Substitutions in a minibinder against a PD(D/E)XK endonuclease domain

Target, a PD(D/E)XK endonuclease domain-containing protein from a Chloroflexota bacterium: MESQMKRDTNLIGDLTEIEVTRALLRSGRRLLKPLASSERYDIAIDNGDGSLTRVQCKTGVLTAGRIVFRVCSTDGRRPRGVPYVGFVDAFAIFCPQNGKSYLVPLSVVANCRTMSALRAVPALNNQKRGIREAAEFEITSK

Starting binder, 83 residues: EDEDDRFEYFEPTLAALAYEFFEEDYDDEELDEEELDQLIDNIMNRFMQYFDRLMEDGDFDDALSEEDLEDLFLAFLEELRQQ

The predicted pose of the binder on its target:
Amino acid sequence: MESQMKRDTNLIGDLTEIEVTRALLRSGRRLLKPLASSERYDIAIDNGDGSLTRVQCKTGVLTAGRIVFRVCSTDGRRPRGVPYVGFVDAFAIFCPQNGKSYLVPLSVVANCRTMSALRAVPALNNQKRGIREAAEFEITSK
Amino acid sequence: EDEDDRFEYFEPTLAALAYEFFEEDYDDEELDEEELDQLIDNIMNRFMQYFDRLMEDGDFDDALSEEDLEDLFLAFLEELRQQ
């Protein structure tokens, strides 16, 4: 059981990175990979002006109309909540439940220490304040 | 790539449970969506600190199942609600 669960977790992460990479390439972005696996980002977008957008890939869970994802480092069993500020510029989130990917600037979720969410299904109660609409961040084909 | 970070892949699932757990406690006039998101984020941060202390103190077997982790988290949420 534990072996299978650990193997399934690694596969989920691998699939997330693959799907995010696919979505970013299809959107017309140029991508770079860090050589060292110790880097705090998974992919860099080459912006074409000499700057890079450093991207951390995360799996998003769709539940109760929200795509929920982690915004802090988990480098093993090190102190939780190690911030990405200064090391990562954006999250790229793949949601397996809807097959979509999202590119979320770090500044959008900078006030969250552990988790954040995008609203994927409109609230039925006319909630309009404070909503991070998932559609605004969706990575779409060029 | 982080083979030992199975907890990383369960954290969004736990947060989802927290949203479901507290969604009925507040209407839209009491908390807007950003305020609810921040409440859940704070709960997750507190749980992670609690969980890290359990693991460091050796109070917990390293062989946690997904169901065990969810049960621990739900008990944690129930304690918070009673405060």

The site spanned a target strand surface, including V61, V68 and M115, bordered by basic residues such as K58, R66, R70, R80 and R119. The acidic binder met it mainly with its first two helices. All structures and outcomes described here were computed, and none was measured experimentally.

Step 1. T13V altered a residue in binder helix 1 that only grazed target V61. The variant ranked about level with the start, which was retained. The valine packed against V61 and binder Y9 reached target T59, but these nonpolar contacts apparently added little.

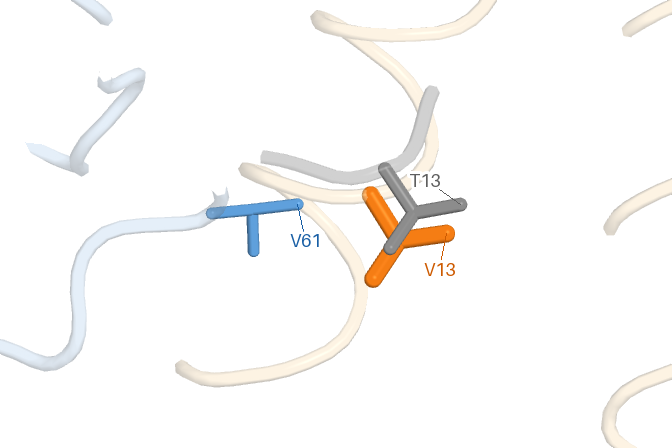
T13V beside target V61, with the old side chain in gray, the new one in orange and the target in blue. In every panel, a dashed line is a polar contact in that particular model; the text counts only contacts that most of the models share.

Step 2. E1W/L64V changed two binder loop residues, of which E1 brushed target N10 and L64 had no steady contact. The ranking hardly moved, and neither was kept. The tryptophan lay against target K6, probably too peripheral to matter, while the valine stayed clear of the target.

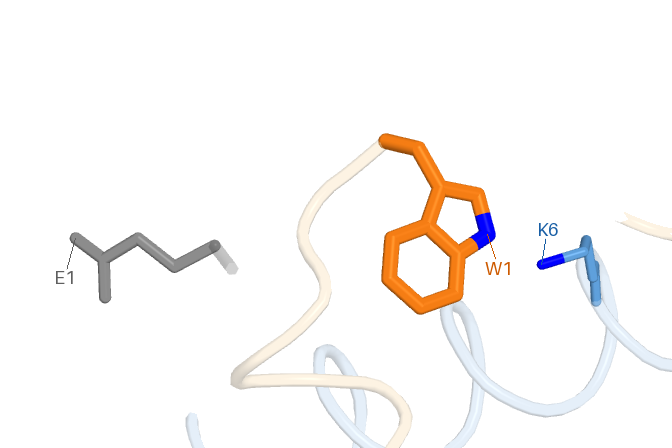
E1W with target K6, the old binder overlaid on the new pose.

Step 3. F10L/E33S/D41Q/E66D touched all three binder helices. F10 had packed on target M5, which E66 grazed; E33 had formed salt bridges with target R66 and R119; and D41 had hydrogen-bonded to the target backbone at R113, T114 and M115. The variant ranked lower and was dropped. No reliable pose emerged. Removing the carboxylates at 33 and 41 was a plausible cause, though neither was tested alone.

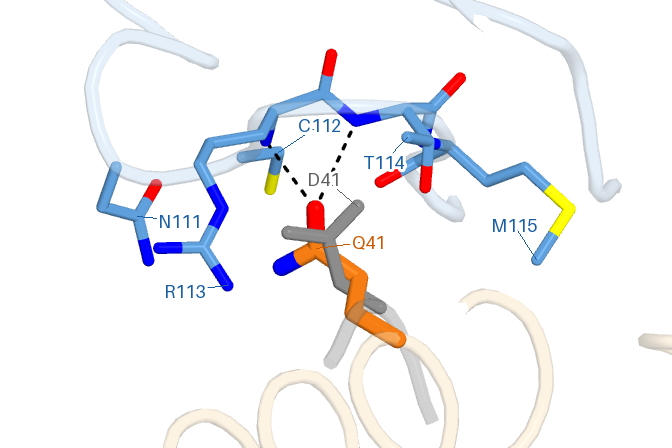
D41Q with target N111 through M115.

Step 4. R6S shortened a helix 1 residue that lightly touched target M5 and T9. It ranked much the same and was not adopted. Serine still brushed T9, and binder M48 lost contact with target R80. The arginine seemed dispensable.

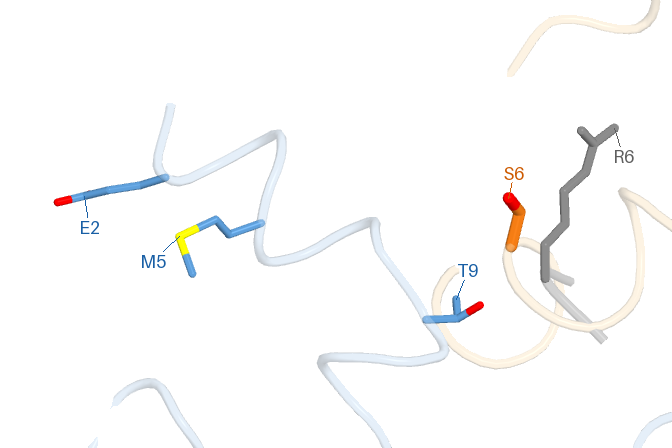
R6S with target E2, M5 and T9.

Step 5. E20R/D41M/D52A/S65A replaced E20, hydrogen-bonded to target T63; D41, on the target backbone; D52, paired with target R80; and S65, without steady contact. This combination ranked lower and was discarded. Its placement was uncertain. Losing three acids and adding an arginine probably suited the basic site poorly, but no single substitution could be blamed.

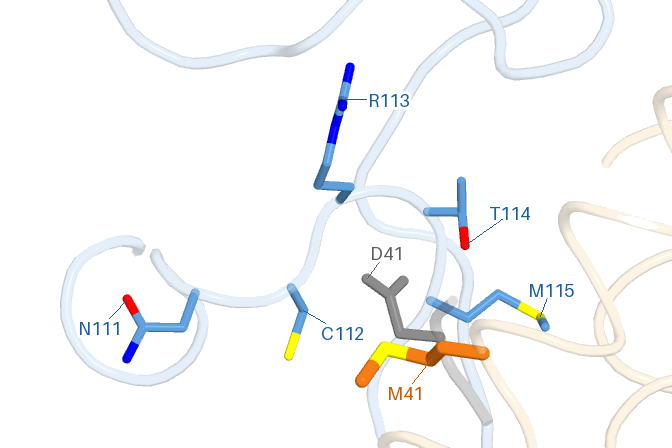
D41M with target N111 through M115.

Step 6. E11F/E33D changed E11, which paired with target R70 and packed on M115, and E33, which bridged target R66 and R119. The pair ranked higher and became the best design so far. F11 packed on target R70, T114 and M115. D33 kept both salt bridges, while its backbone hydrogen bond moved from target R129 to Q127. Aromatic packing, a better fit of the shorter acid, or both may have helped.

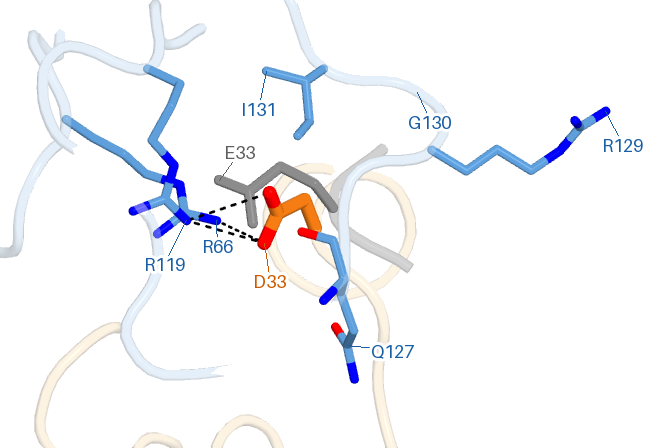
E33D with target R66, R119, Q127 and R129 through I131.

Step 7. N45E put an acid in helix 2, where asparagine had packed on target T114. The ranking was essentially unchanged, so N45 stayed. Glutamate added a salt bridge to target R113, perhaps offset by contacts lost elsewhere, including binder D52 with target P79.

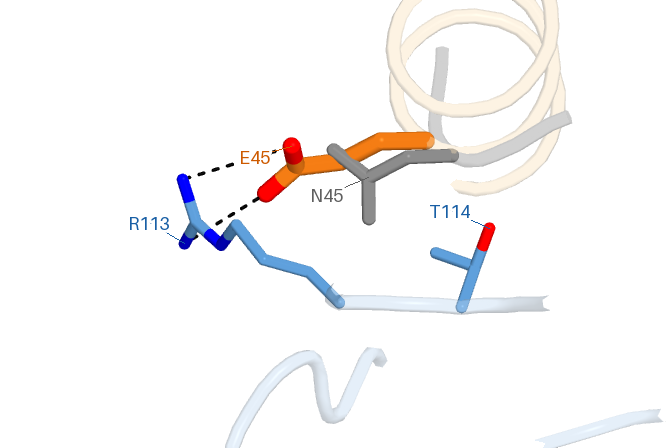
N45E with target R113 and T114.

Step 8. E8P/E34S replaced E8, salt-bridged to target K58 and R70, and E34, which skimmed target N111, R129 and G130. The result ranked lower and was set aside, with no dependable pose. Proline removed the charge and may have distorted helix 1, although E34S could also have contributed.

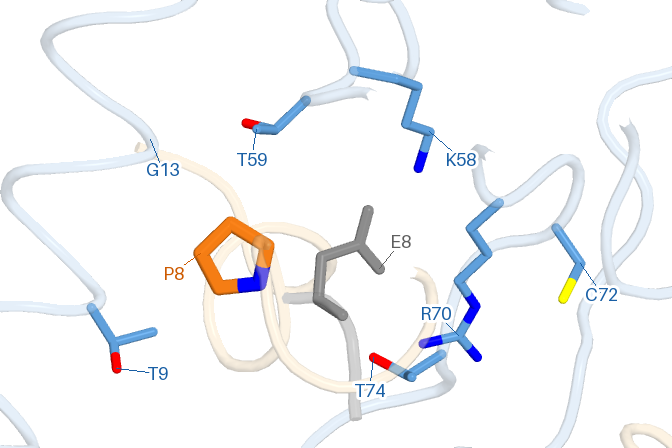
E8P with target K58, T59, R70, T74 and their neighbors.

Step 9. L31F enlarged a binder loop residue whose backbone hydrogen-bonded to target Q127. It ranked on a par with the best design so far and was not kept. Phenylalanine only brushed target N125 and Q127, suggesting that the ring found no pocket.

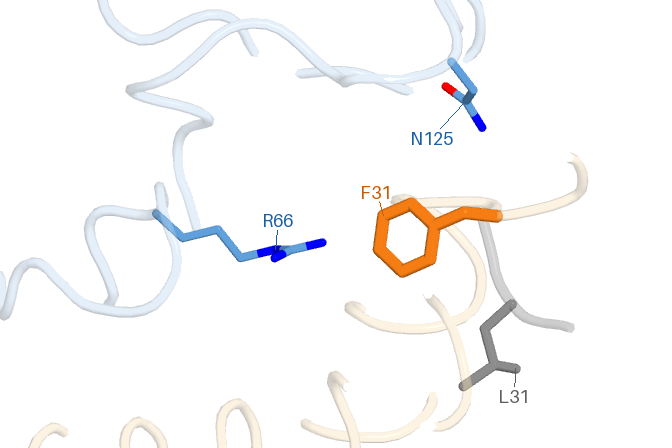
L31F with target R66 and N125, the old binder overlaid on the new pose.

Step 10. D52V replaced a helix 2 acid that lay against target R78, P79 and R80, forming a salt bridge with R80. The design ranked lower, and D52 stayed. The complex could not be modelled with confidence. This lone substitution suggested that the arginine-rich loop needed an acidic partner, consistent with step 5.

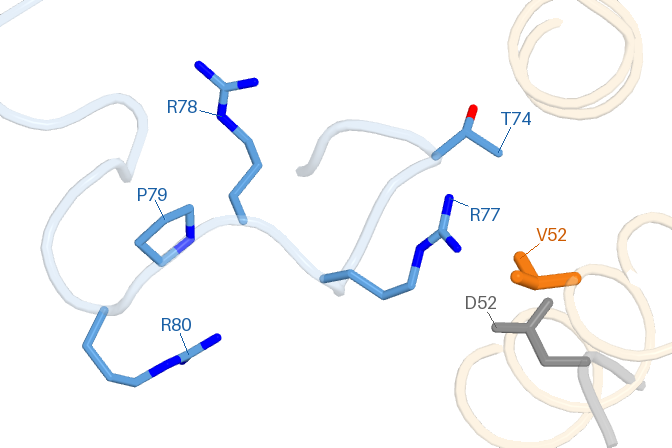
D52V with target T74 and R77 through R80.

Step 11. D32A/N45D changed binder residues resting on target Q127 and T114, respectively. No clear difference in rank followed, and both were left out. A32 grazed target R129, while D45 paired with target R113. As in step 7, that salt bridge brought no evident net gain.

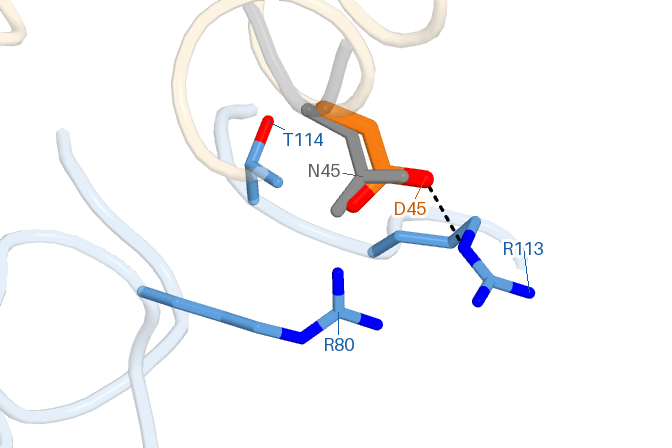
N45D with target R80, R113 and T114.

Step 12. M48E introduced a charge in helix 2, where methionine had packed on target P79 and R80. It ranked higher and was carried forward. E48 formed a salt bridge with target R70, the former partner of binder E11. Supplying that arginine with another acid probably outweighed the lost packing and the lost bridge between binder E8 and target K58.

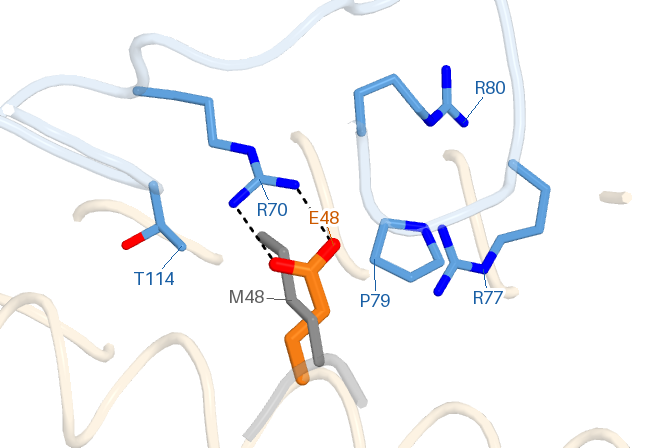
M48E with target R70, R77, P79, R80 and T114.

Step 13. E23D shortened a helix 1 acid that made slight contact with target A64. The variant ranked lower, so glutamate remained. Aspartate made no steady contact, and binder D5 lost its salt bridge to target K6. Reach may have mattered, though so slight an original contact explained little.

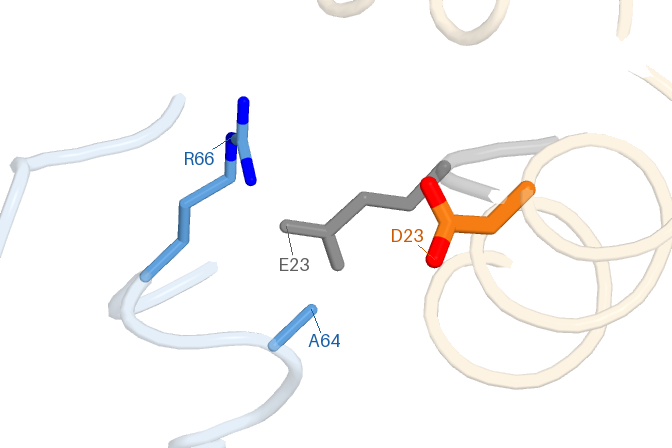
E23D with target A64 and R66.

Step 14. Y19I/D41S replaced Y19, packed on target R66, V68 and M115, and D41, hydrogen-bonded along target R113 through M115. The pair ranked far lower and was rejected. No trustworthy pose was obtained. Isoleucine lacked the broad ring and serine the carboxylate, so central contacts from both helices were probably lost together.

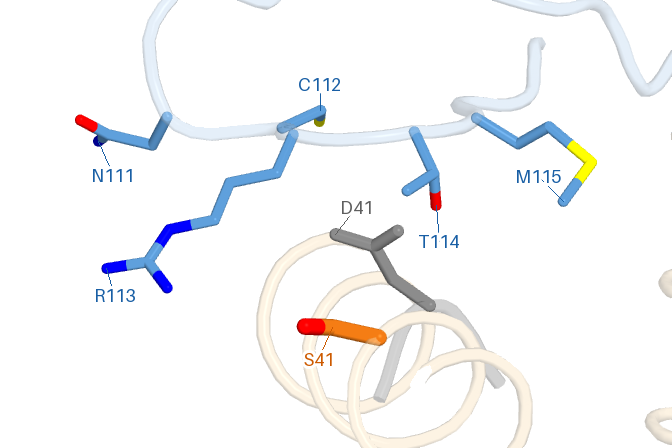
D41S with target N111 through M115.

Step 15. D2S removed an acid near the binder's N-terminus that paired with target K6. The new design ranked higher and was adopted. Serine made no steady contact, but binder I40 and M44 now packed on target M115, and binder E48 hydrogen-bonded to target T114. Some helix 1 packing was lost. Any benefit was presumably indirect.

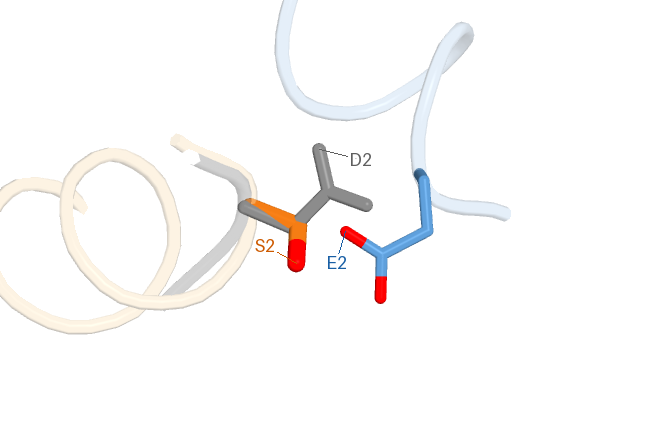
D2S with target E2, the old binder overlaid on the new pose.

Step 16. P12R/D37A/Q49D/D59Y changed P12, packed on target V61; D37, paired with target R66; Q49, grazing target R113; and D59, without steady contact. Together they ranked higher and became the best design so far. The pose shifted: R12 packed on target T59 and V61, D49 brushed target R80, and A37 and Y59 made no lasting contact. Binder F7 met target R78 and P79, and binder E8 regained target K58. Removing a helical proline may have helped, but its share was not isolated.

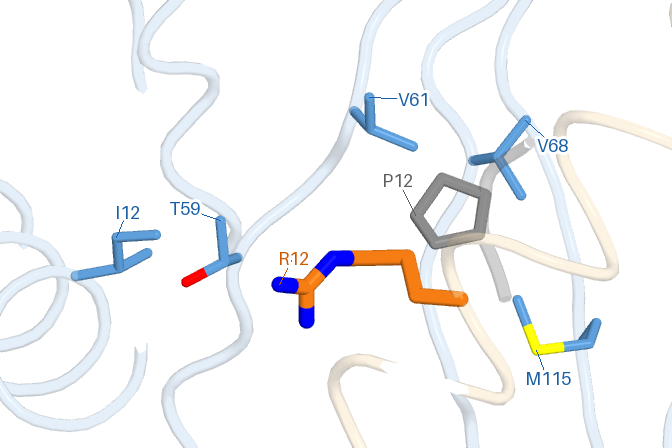
P12R with target I12, T59, V61, V68 and M115.

Step 17. F21Y/N45E altered F21, which had no steady target contact, and N45, then hydrogen-bonded to target R80 and resting on R113. This variant ranked higher, and both substitutions were kept. Y21 stayed off the target, while E45 paired with target R113 and packed on T114. Because N45E alone had been neutral in step 7, the gain could have reflected the shifted pose, F21Y or both.

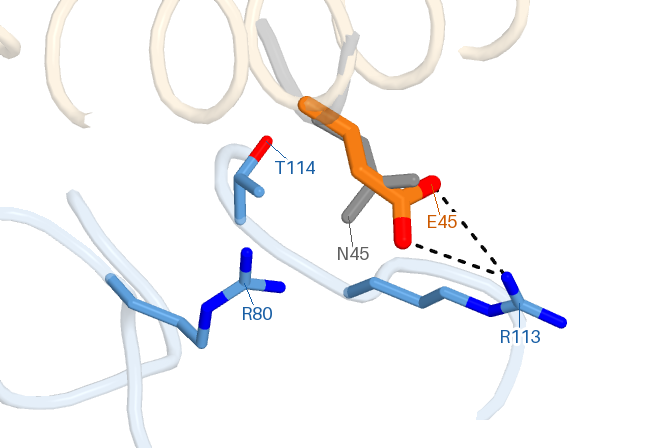
N45E with target R80, R113 and T114.

Step 18. D4V/Y26L/E34Q/E56R changed D4, on target T74; Y26, packed and hydrogen-bonded among target R119, A123, N125 and Q127; E34, backbone-bonded to target G130; and E56, paired with target R78. The set ranked lower and was not retained. V4 moved onto target T9 and N10, and Q34 kept its backbone bond and added a hydrogen bond to target R132. L26 merely grazed target R66, while R56 sat near target R78 and R80. Lost tyrosine contacts and charge repulsion were likely causes, though inseparable here.

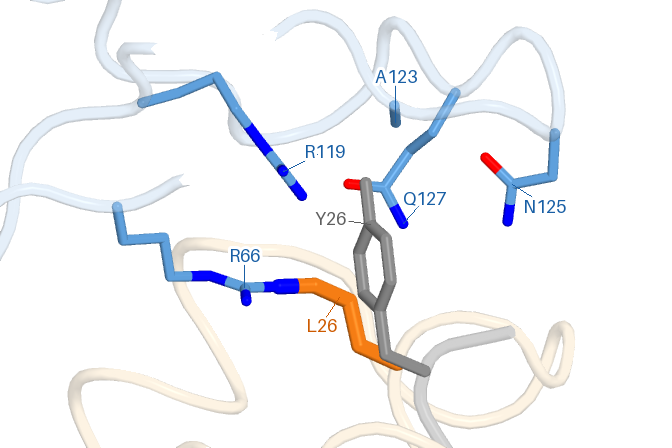
Y26L with target R66, R119, A123, N125 and Q127.

The best design overall came from step 17 and carried D2S/E11F/P12R/F21Y/E33D/D37A/N45E/M48E/Q49D/D59Y. It ranked far higher than the start, with a confidently predicted interface.

Final binder: ESEDDRFEYFFRTLAALAYEYFEEDYDDEELDDEELAQLIDNIMERFEDYFDRLMEDGYFDDALSEEDLEDLFLAFLEELRQQ

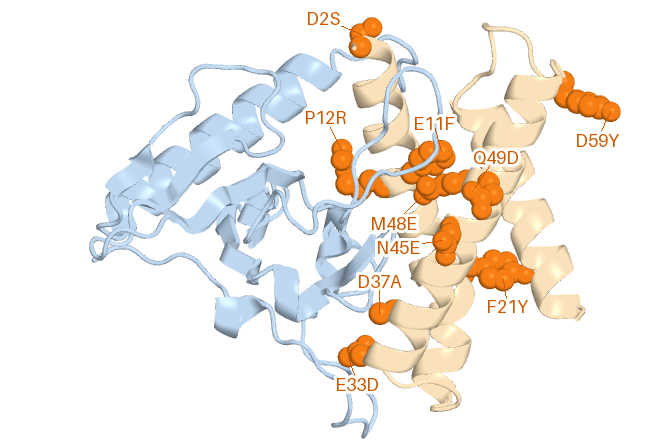
The final complex, with the target in pale blue, the binder in pale orange and side chains differing from the start as orange spheres.

The predictions favored binder acids placed against the target's basic residues: E8 at K58, E23 at R66, D33 at R66 and R119, E45 at R113, E48 at R70, D49 at R80, and D52 and E56 at R78. Single substitutions best supported acids at 48 and 52 and the longer glutamate at 23. Binder D41 hydrogen-bonded along target R113 through M115, and every variant replacing it ranked lower, though always alongside other changes.

The favored packing came from binder aromatics: F7 and F51 on target P79, F11 on target R70 and P79, Y19 across target R66, V68 and A117, and Y26 against target R119 and the N125 loop. Binder A15 and M44 covered target M115. The predictions argued against stripping the key acids, placing arginine opposite target R78, introducing proline at binder position 8, or shrinking either interface tyrosine, although most of this evidence came from combined substitutions. Extra bulk at binder positions 1 and 31 brought no evident predicted benefit.